Q: A patch made mostly of loops, with exposed backbone and acidic side chains scattered among hydrophobic ones, needs a partner that can cover greasy surface without stranding polar groups. That is the problem this Trm112 family protein from Planctomycetota poses for a nanobody.

The target is: MTHRKTNPLQRVIDLELLQLLCCPVDRSPLHEAGPDLLNAINEAIQKNALYTLSGRPVQKQVHGVLVRRDNSVGYLIHDFIPALIGEEGVDLAPFERVSLS

The starting nanobody is: QVQLQESGGGLVQAGGSLRLSCAVSGITDSNYNAYWYRQAPGKQRELVAIITRGGSTHYADSAKGRFTISRDNTKNTVYLQMDNLKPEDTAVYYCNARRSFRSYWGQGTQVTVSS

A model of the two together, with the target as the first chain:
Amino acid sequence: MTHRKTNPLQRVIDLELLQLLCCPVDRSPLHEAGPDLLNAINEAIQKNALYTLSGRPVQKQVHGVLVRRDNSVGYLIHDFIPALIGEEGVDLAPFERVSLS
Amino acid sequence: QVQLQESGGGLVQAGGSLRLSCAVSGITDSNYNAYWYRQAPGKQRELVAIITRGGSTHYADSAKGRFTISRDNTKNTVYLQMDNLKPEDTAVYYCNARRSFRSYWGQGTQVTVSS
């Protein structure tokens, strides 16, 4: 199945809505991932190499990622709907080199 | 507090074998999924193998047929048996445990495979 390329300059979540969202675990603020992190996450999904914190494999490409302030956890956006559930978070440590850029 | 400590890394010639261990402390039950990752210099950390709390295993393509992840819940230890090692397996290997919305990492152990 071909992945539809995401426009790296286009936000998935409206900024006013984003200000109302927080991490469901520690209530930290969230920001939307830039294109490099989004691409790296979709590449990991393509390789069947991305798992949620609960251990569920992530199998569908994502349209965006909401990143916790500490850059350690991301919440996936499928079909423009963010999955703000603690179990559905993904550990971002494997992407640390991408996140810093 | 949760601590993960990897051991068993070292220098080995191509074709050789190593067994990595990850001692998990601070988790009082075995209710966690465990992962091995590796990171070569200048590259992103990549998934190698997974073992779930129920014992199911999954492997990256680079590891299939050569590496075996296992766990011993009585010792609270996760293992990575690495056979037929190649120079491209040279990396720091990290243990990772995930439970209850938390993710814990060890400090890593160096594996170096000489040609």

How do they meet?

A: All structures and binding outcomes here are computed, not measured. Numbering runs sequentially along each chain, without an antibody scheme.

The binder's Leu47 and Ile50 rest against target Tyr51, while its Arg98 and Asn33 hydrogen-bond to the backbone of that loop. Binder Ser103 and Trp105 hydrogen-bond to target Asp91, and binder Tyr37, Arg45 and Trp105 gather around target Pro94. Each design is compared with its parent, the best design so far.

Q: Does the binder lose affinity with tryptophan in place of Arg98 and arginine in place of Ser103?

A: Yes, the predicted loss is large. In the parent's CDR3, Arg98 bonds to the backbone of target Tyr51 and leans on Leu53, while Ser103 bonds to target Asp91. The new design has no reliable bound arrangement, and the blame cannot be divided between the mutations.

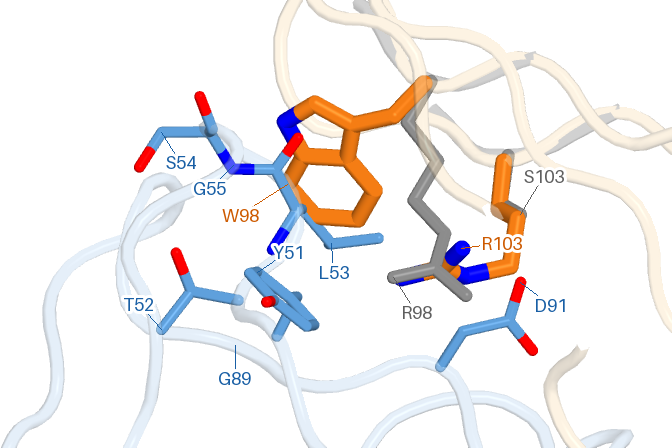
Trp98 and Arg103 overlaid on the parent's pose near target Tyr51, Leu53 and Asp91, with old side chains gray, new ones orange and target residues blue. The close-ups each come from a single predicted structure, whose polar contacts are dashed; the description keeps to bonds found in a majority of the models.

Q: How does phenylalanine in place of Tyr35 rate?

A: Strongly beneficial, by prediction. In CDR1, the tyrosine only grazes target Tyr51, Thr52 and Gly55, whereas phenylalanine settles against Tyr51. The sole difference is a hydroxyl, which may crowd the site or be costly to remove from water. This design becomes the parent.

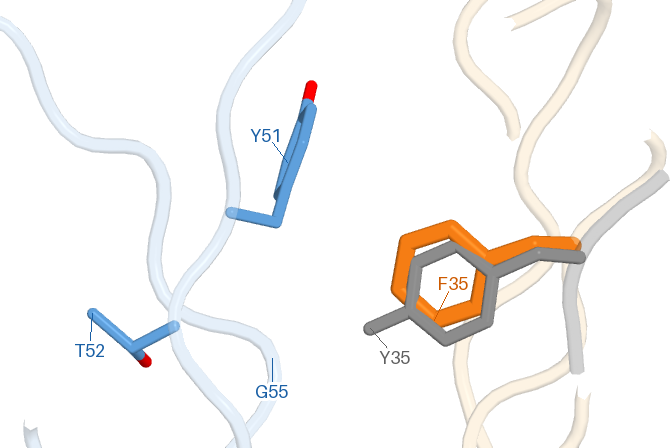
Phenylalanine in place of Tyr35, beside target Tyr51, Thr52 and Gly55.

Q: Does tyrosine in place of Phe35, with asparagine in place of Ser100, enhance binding?

A: No, predicted binding falls sharply. Position 35 returns to glancing contacts. In CDR3, Ser100 brushes target Leu53, Ser54 and Glu87, while asparagine finds no lasting partner. The restored hydroxyl could explain the loss alone, so the effect of Asn100 is unclear.

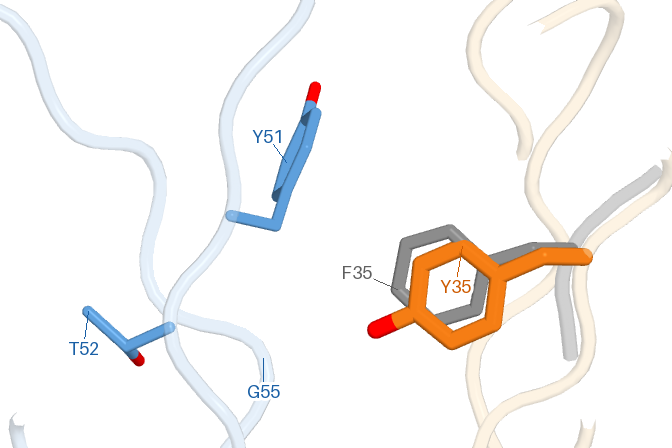
Tyrosine in place of Phe35, beside target Tyr51, Thr52 and Gly55.

Q: Is the interaction likely to be reinforced by serine in place of Arg98?

A: No, it is predicted to be badly undermined. In this parent, Arg98 bonds to the backbone of target Tyr51 and Thr52 and lies against Leu53. With serine, the binder cannot be placed with confidence. Serine is probably too short to do either job.

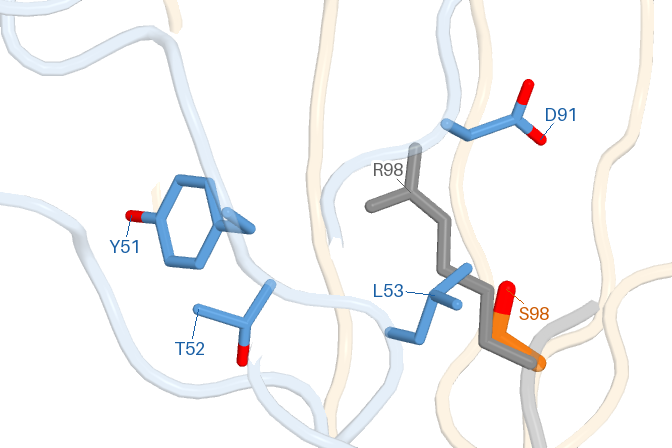
Ser98 overlaid on the parent's pose, near target Tyr51, Thr52 and Leu53.

Q: Do asparagine in place of Arg53 and alanine in place of Arg98 tend to improve or spoil binding?

A: They spoil predicted binding severely, leaving no dependable complex. Arg53, in CDR2, only skims target Ser54, so the likelier cause is Ala98, whose methyl group cannot replace arginine's hydrogen bonds.

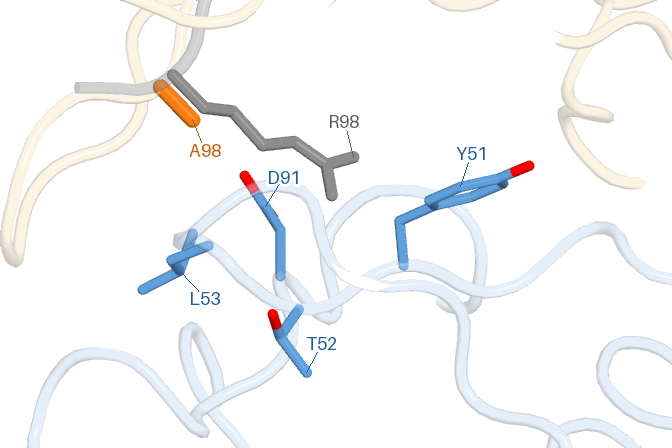
Alanine in place of Arg98, near target Tyr51, Thr52 and Leu53.

Q: Is affinity lost with glutamate in place of Asn33 and asparagine in place of Phe101?

A: Yes, a large loss is expected, and the binding geometry becomes uncertain. Asn33 in CDR1 bonds to the backbone of target Ser54, and Phe101 in CDR3 covers target Val25, Gly86 and Glu87. Glutamate lacks the amide's hydrogen-bond donor and asparagine lacks the ring's broad face. Either could be responsible.

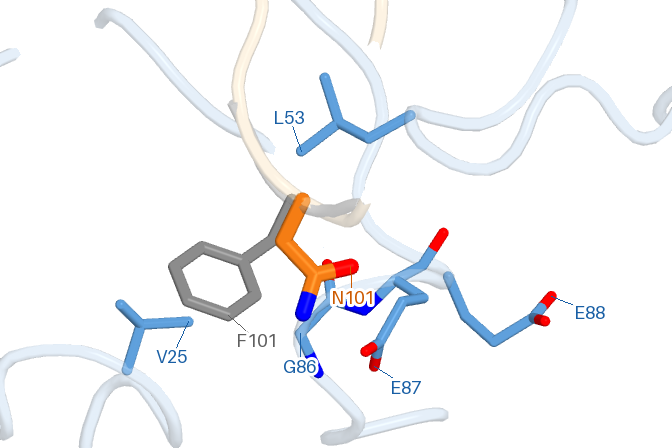
Asn101 overlaid on the parent's pose, near target Val25, Gly86 and Glu87.

Q: Rate serine in place of Arg53 together with phenylalanine in place of Arg98.

A: Very harmful, the prediction says. No convincing complex emerges. Arg53 has only its faint touch on target Ser54 to lose, but phenylalanine at 98 offers the target backbone no donor, which probably matters more.

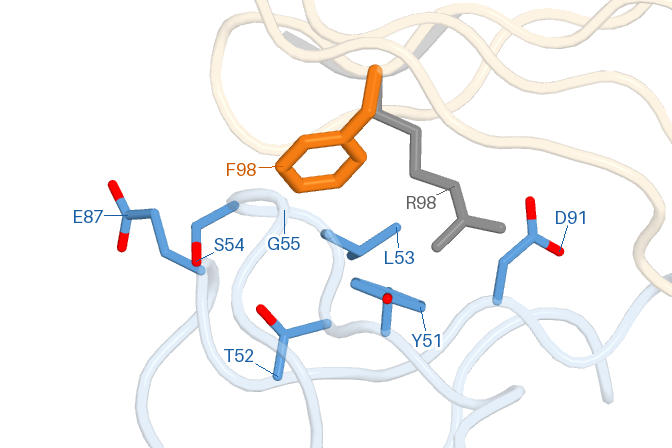
Phe98 overlaid on the parent's pose, near target Tyr51, Thr52 and Leu53.

Q: Does asparagine in place of Arg98 enhance binding?

A: No, it greatly reduces modelled binding, and the binder's position is unresolved. Asparagine can donate hydrogen bonds, so polarity alone seems insufficient. Engaging the backbone of target Tyr51 and Thr52 may take arginine's reach or charge.

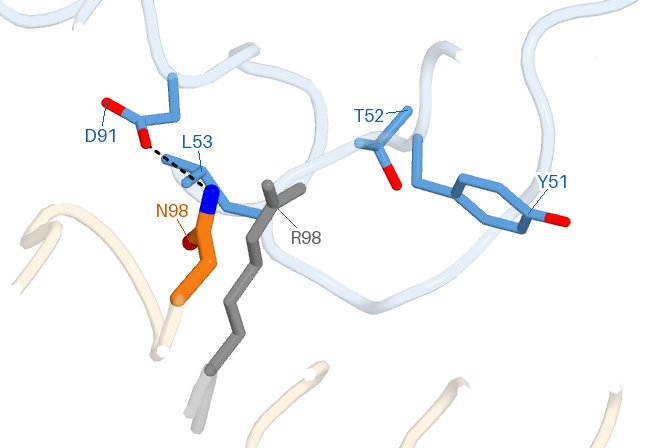
Asparagine in place of Arg98, near target Tyr51, Thr52 and Leu53.

Q: Is alanine in place of Asn96 likely to reinforce the interaction?

A: No, it is expected to undermine it severely. The binder's Asn96, in CDR3, makes only marginal contact with target Asp91, yet the alanine design has no trustworthy fit. The contacts do not explain so large an effect.

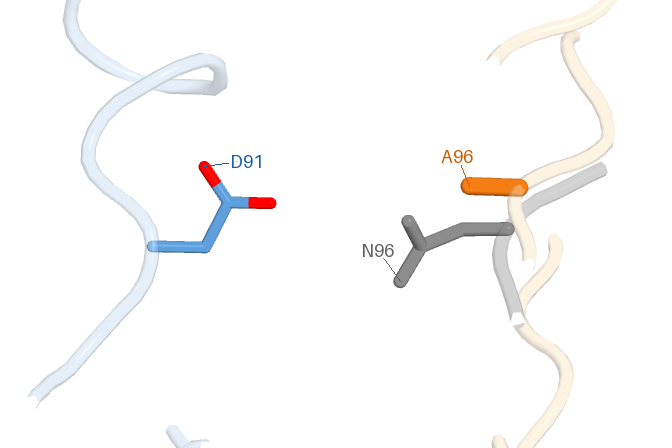
Alanine in place of Asn96, near target Asp91.

Q: Do glutamine in place of Phe35 and histidine in place of Ile50 improve binding or spoil it?

A: They spoil it badly in the prediction. Histidine, in CDR2, still lies against target Tyr51 as isoleucine does, but Gln35 keeps no stable contact. Losing the phenyl ring's packing is the plausible cause, though neither mutation is tested alone.

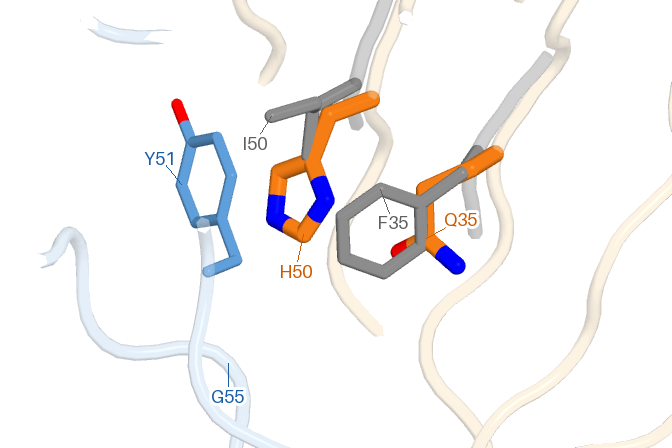
His50 and Gln35 in place of isoleucine and phenylalanine, near target Tyr51 and Gly55.

Q: Does the design with serine in place of Arg98 and glutamine in place of Ser103 lose affinity?

A: Yes, computed affinity drops steeply, with no clear docking arrangement. The longer glutamine might disturb the hydrogen bond to target Asp91, but Ser98 is already very damaging by itself, so little is learned about position 103.

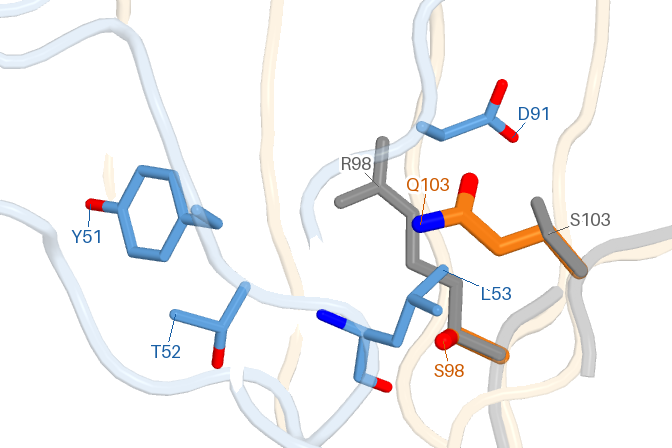
Gln103 and Ser98 overlaid on the parent's pose, near target Tyr51, Leu53 and Asp91.

Q: How do asparagine in place of Ile50 and lysine in place of Arg53 rate?

A: Beneficial, according to the prediction. Asn50 keeps isoleucine's packing against target Tyr51 and adds a hydrogen bond to it, while Lys53 gives up a fleeting contact with target Ser54. An amide suits a tyrosine, which is both aromatic and polar. The new bond may explain the gain, but the mutations are not separated. Both join Phe35 in the new parent.

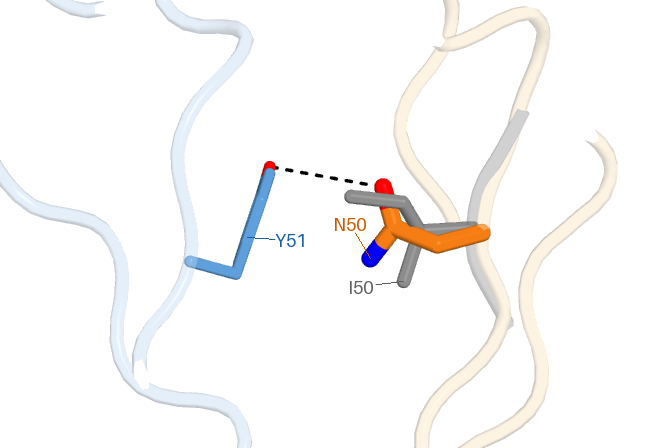
Asparagine in place of Ile50, beside target Tyr51.

Q: On this parent, does phenylalanine in place of Arg98 enhance binding?

A: No, predicted binding is far weaker, and no credible complex forms. A ring might cover target Leu53, but it cannot replace the bonds to the backbone of Tyr51 and Thr52. This time the loss belongs to Phe98 alone.

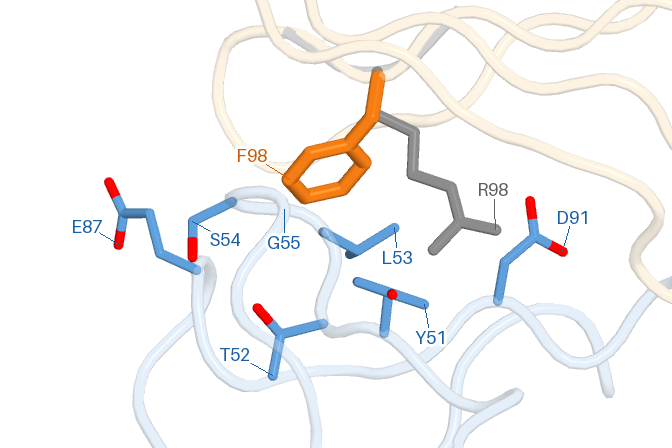
Phe98 overlaid on the parent's pose, near target Tyr51, Thr52 and Leu53.

Q: Is the interaction reinforced by lysine in place of Arg98 and tyrosine in place of Ser103?

A: No, the modelled interaction is heavily undermined and its geometry doubtful. Lysine keeps the charge but lacks arginine's flat, branched array of donors, and tyrosine puts a bulky ring where serine meets target Asp91. Either change could account for the result.

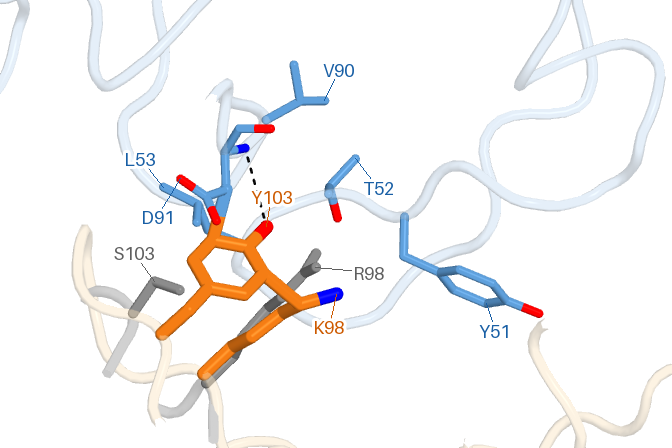
Tyr103 and Lys98 in place of serine and arginine, near target Tyr51, Thr52 and Asp91.

Q: Does leucine in place of Asn50, with tyrosine in place of Ser103, tend to help or spoil binding?

A: It is predicted to spoil binding greatly, with no secure placement of the binder. Leucine's side chain cannot hydrogen-bond to target Tyr51, but neither can isoleucine's, which earlier parents tolerate. That casts suspicion on Tyr103 crowding target Asp91, although leucine's different shape may also matter.

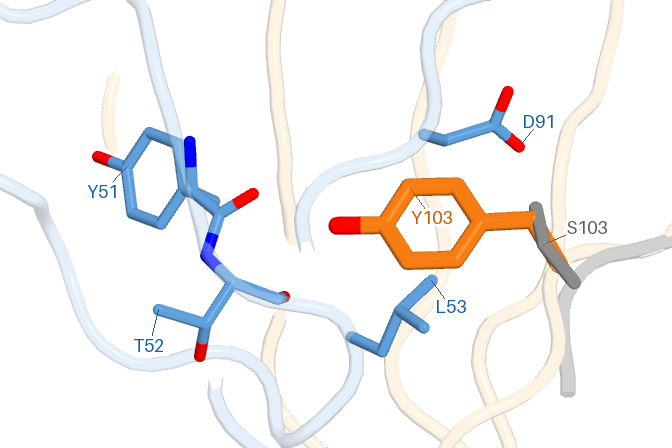
Tyr103 overlaid on the parent's pose, near target Leu53 and Asp91.

Q: Is affinity lost with methionine in place of Phe35 and tyrosine in place of Phe101?

A: Yes, predicted affinity is plainly lower. Met35 still meets target Tyr51, and Tyr101 still covers target Val25, Gly86 and Glu87. However, the binder's unchanged Asn50 loses its hydrogen bond to Tyr51. One or both mutations may shift the fit enough to break it.

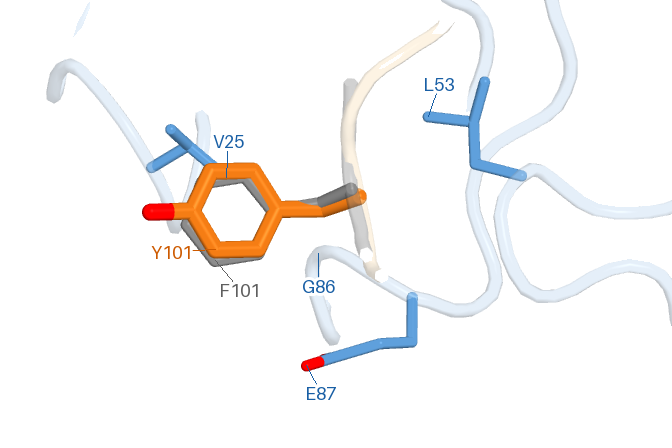
Tyrosine in place of Phe101, near target Val25, Gly86 and Glu87.

Q: Rate tryptophan in place of Phe35.

A: Very harmful to predicted binding. Phenylalanine sits against target Tyr51, but with tryptophan no bound arrangement is well supported. The fused rings are probably too large, which agrees with tyrosine also faring poorly here.

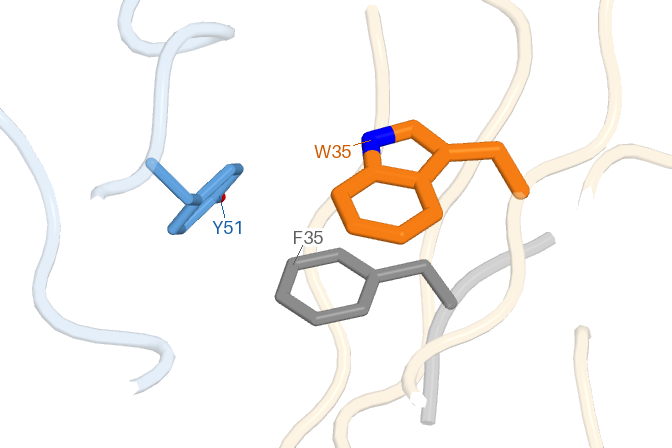
Tryptophan in place of Phe35, beside target Tyr51.

Q: Does glycine in place of Asn50 enhance binding?

A: No, computed binding is greatly reduced, and the complex is poorly defined. Glycine has no side chain to pack against target Tyr51 or bond to it, and its flexibility may also loosen the start of CDR2.

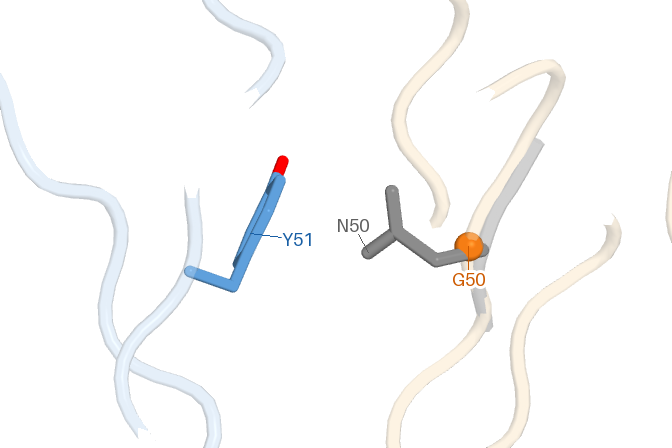
Glycine in place of Asn50, beside target Tyr51.

Q: Which design is best overall?

A: The one carrying Phe35, Asn50 and Lys53, which is predicted to bind far better than the start, with a confidently modelled interface.

Its sequence is: QVQLQESGGGLVQAGGSLRLSCAVSGITDSNYNAFWYRQAPGKQRELVANITKGGSTHYADSAKGRFTISRDNTKNTVYLQMDNLKPEDTAVYYCNARRSFRSYWGQGTQVTVSS

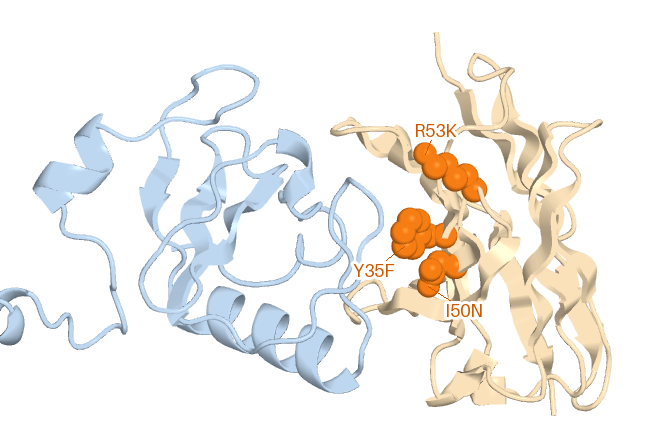
The final complex, with the target pale blue, the binder pale orange and side chains that differ from the start as orange spheres.

Q: What does this target want from a binder?

A: The predictions favor a close fit around target Tyr51. That means phenylalanine at binder position 35, a side chain at 50 that both packs and hydrogen-bonds, as asparagine does, and arginine at 98 to reach the loop's backbone and lie along target Leu53.

The favored design also keeps Asn33 at the backbone of target Ser54, Phe101 over target Val25, Gly86 and Glu87, and Ser103 at target Asp91, though these binder positions are only changed alongside others. Its unmutated framework supplies the rest: Tyr37, Arg45 and Trp105 around target Pro94, Leu47 against target Ala49 and Tyr51, Gln44 against target Val98, and a salt bridge from Arg45 to target Glu96.

In the binder, the predictions argue against replacing Arg98, enlarging the ring at 35, and trimming Asn50 to glycine or Asn96 to alanine. Less certainly, they also disfavor bulky side chains at 103.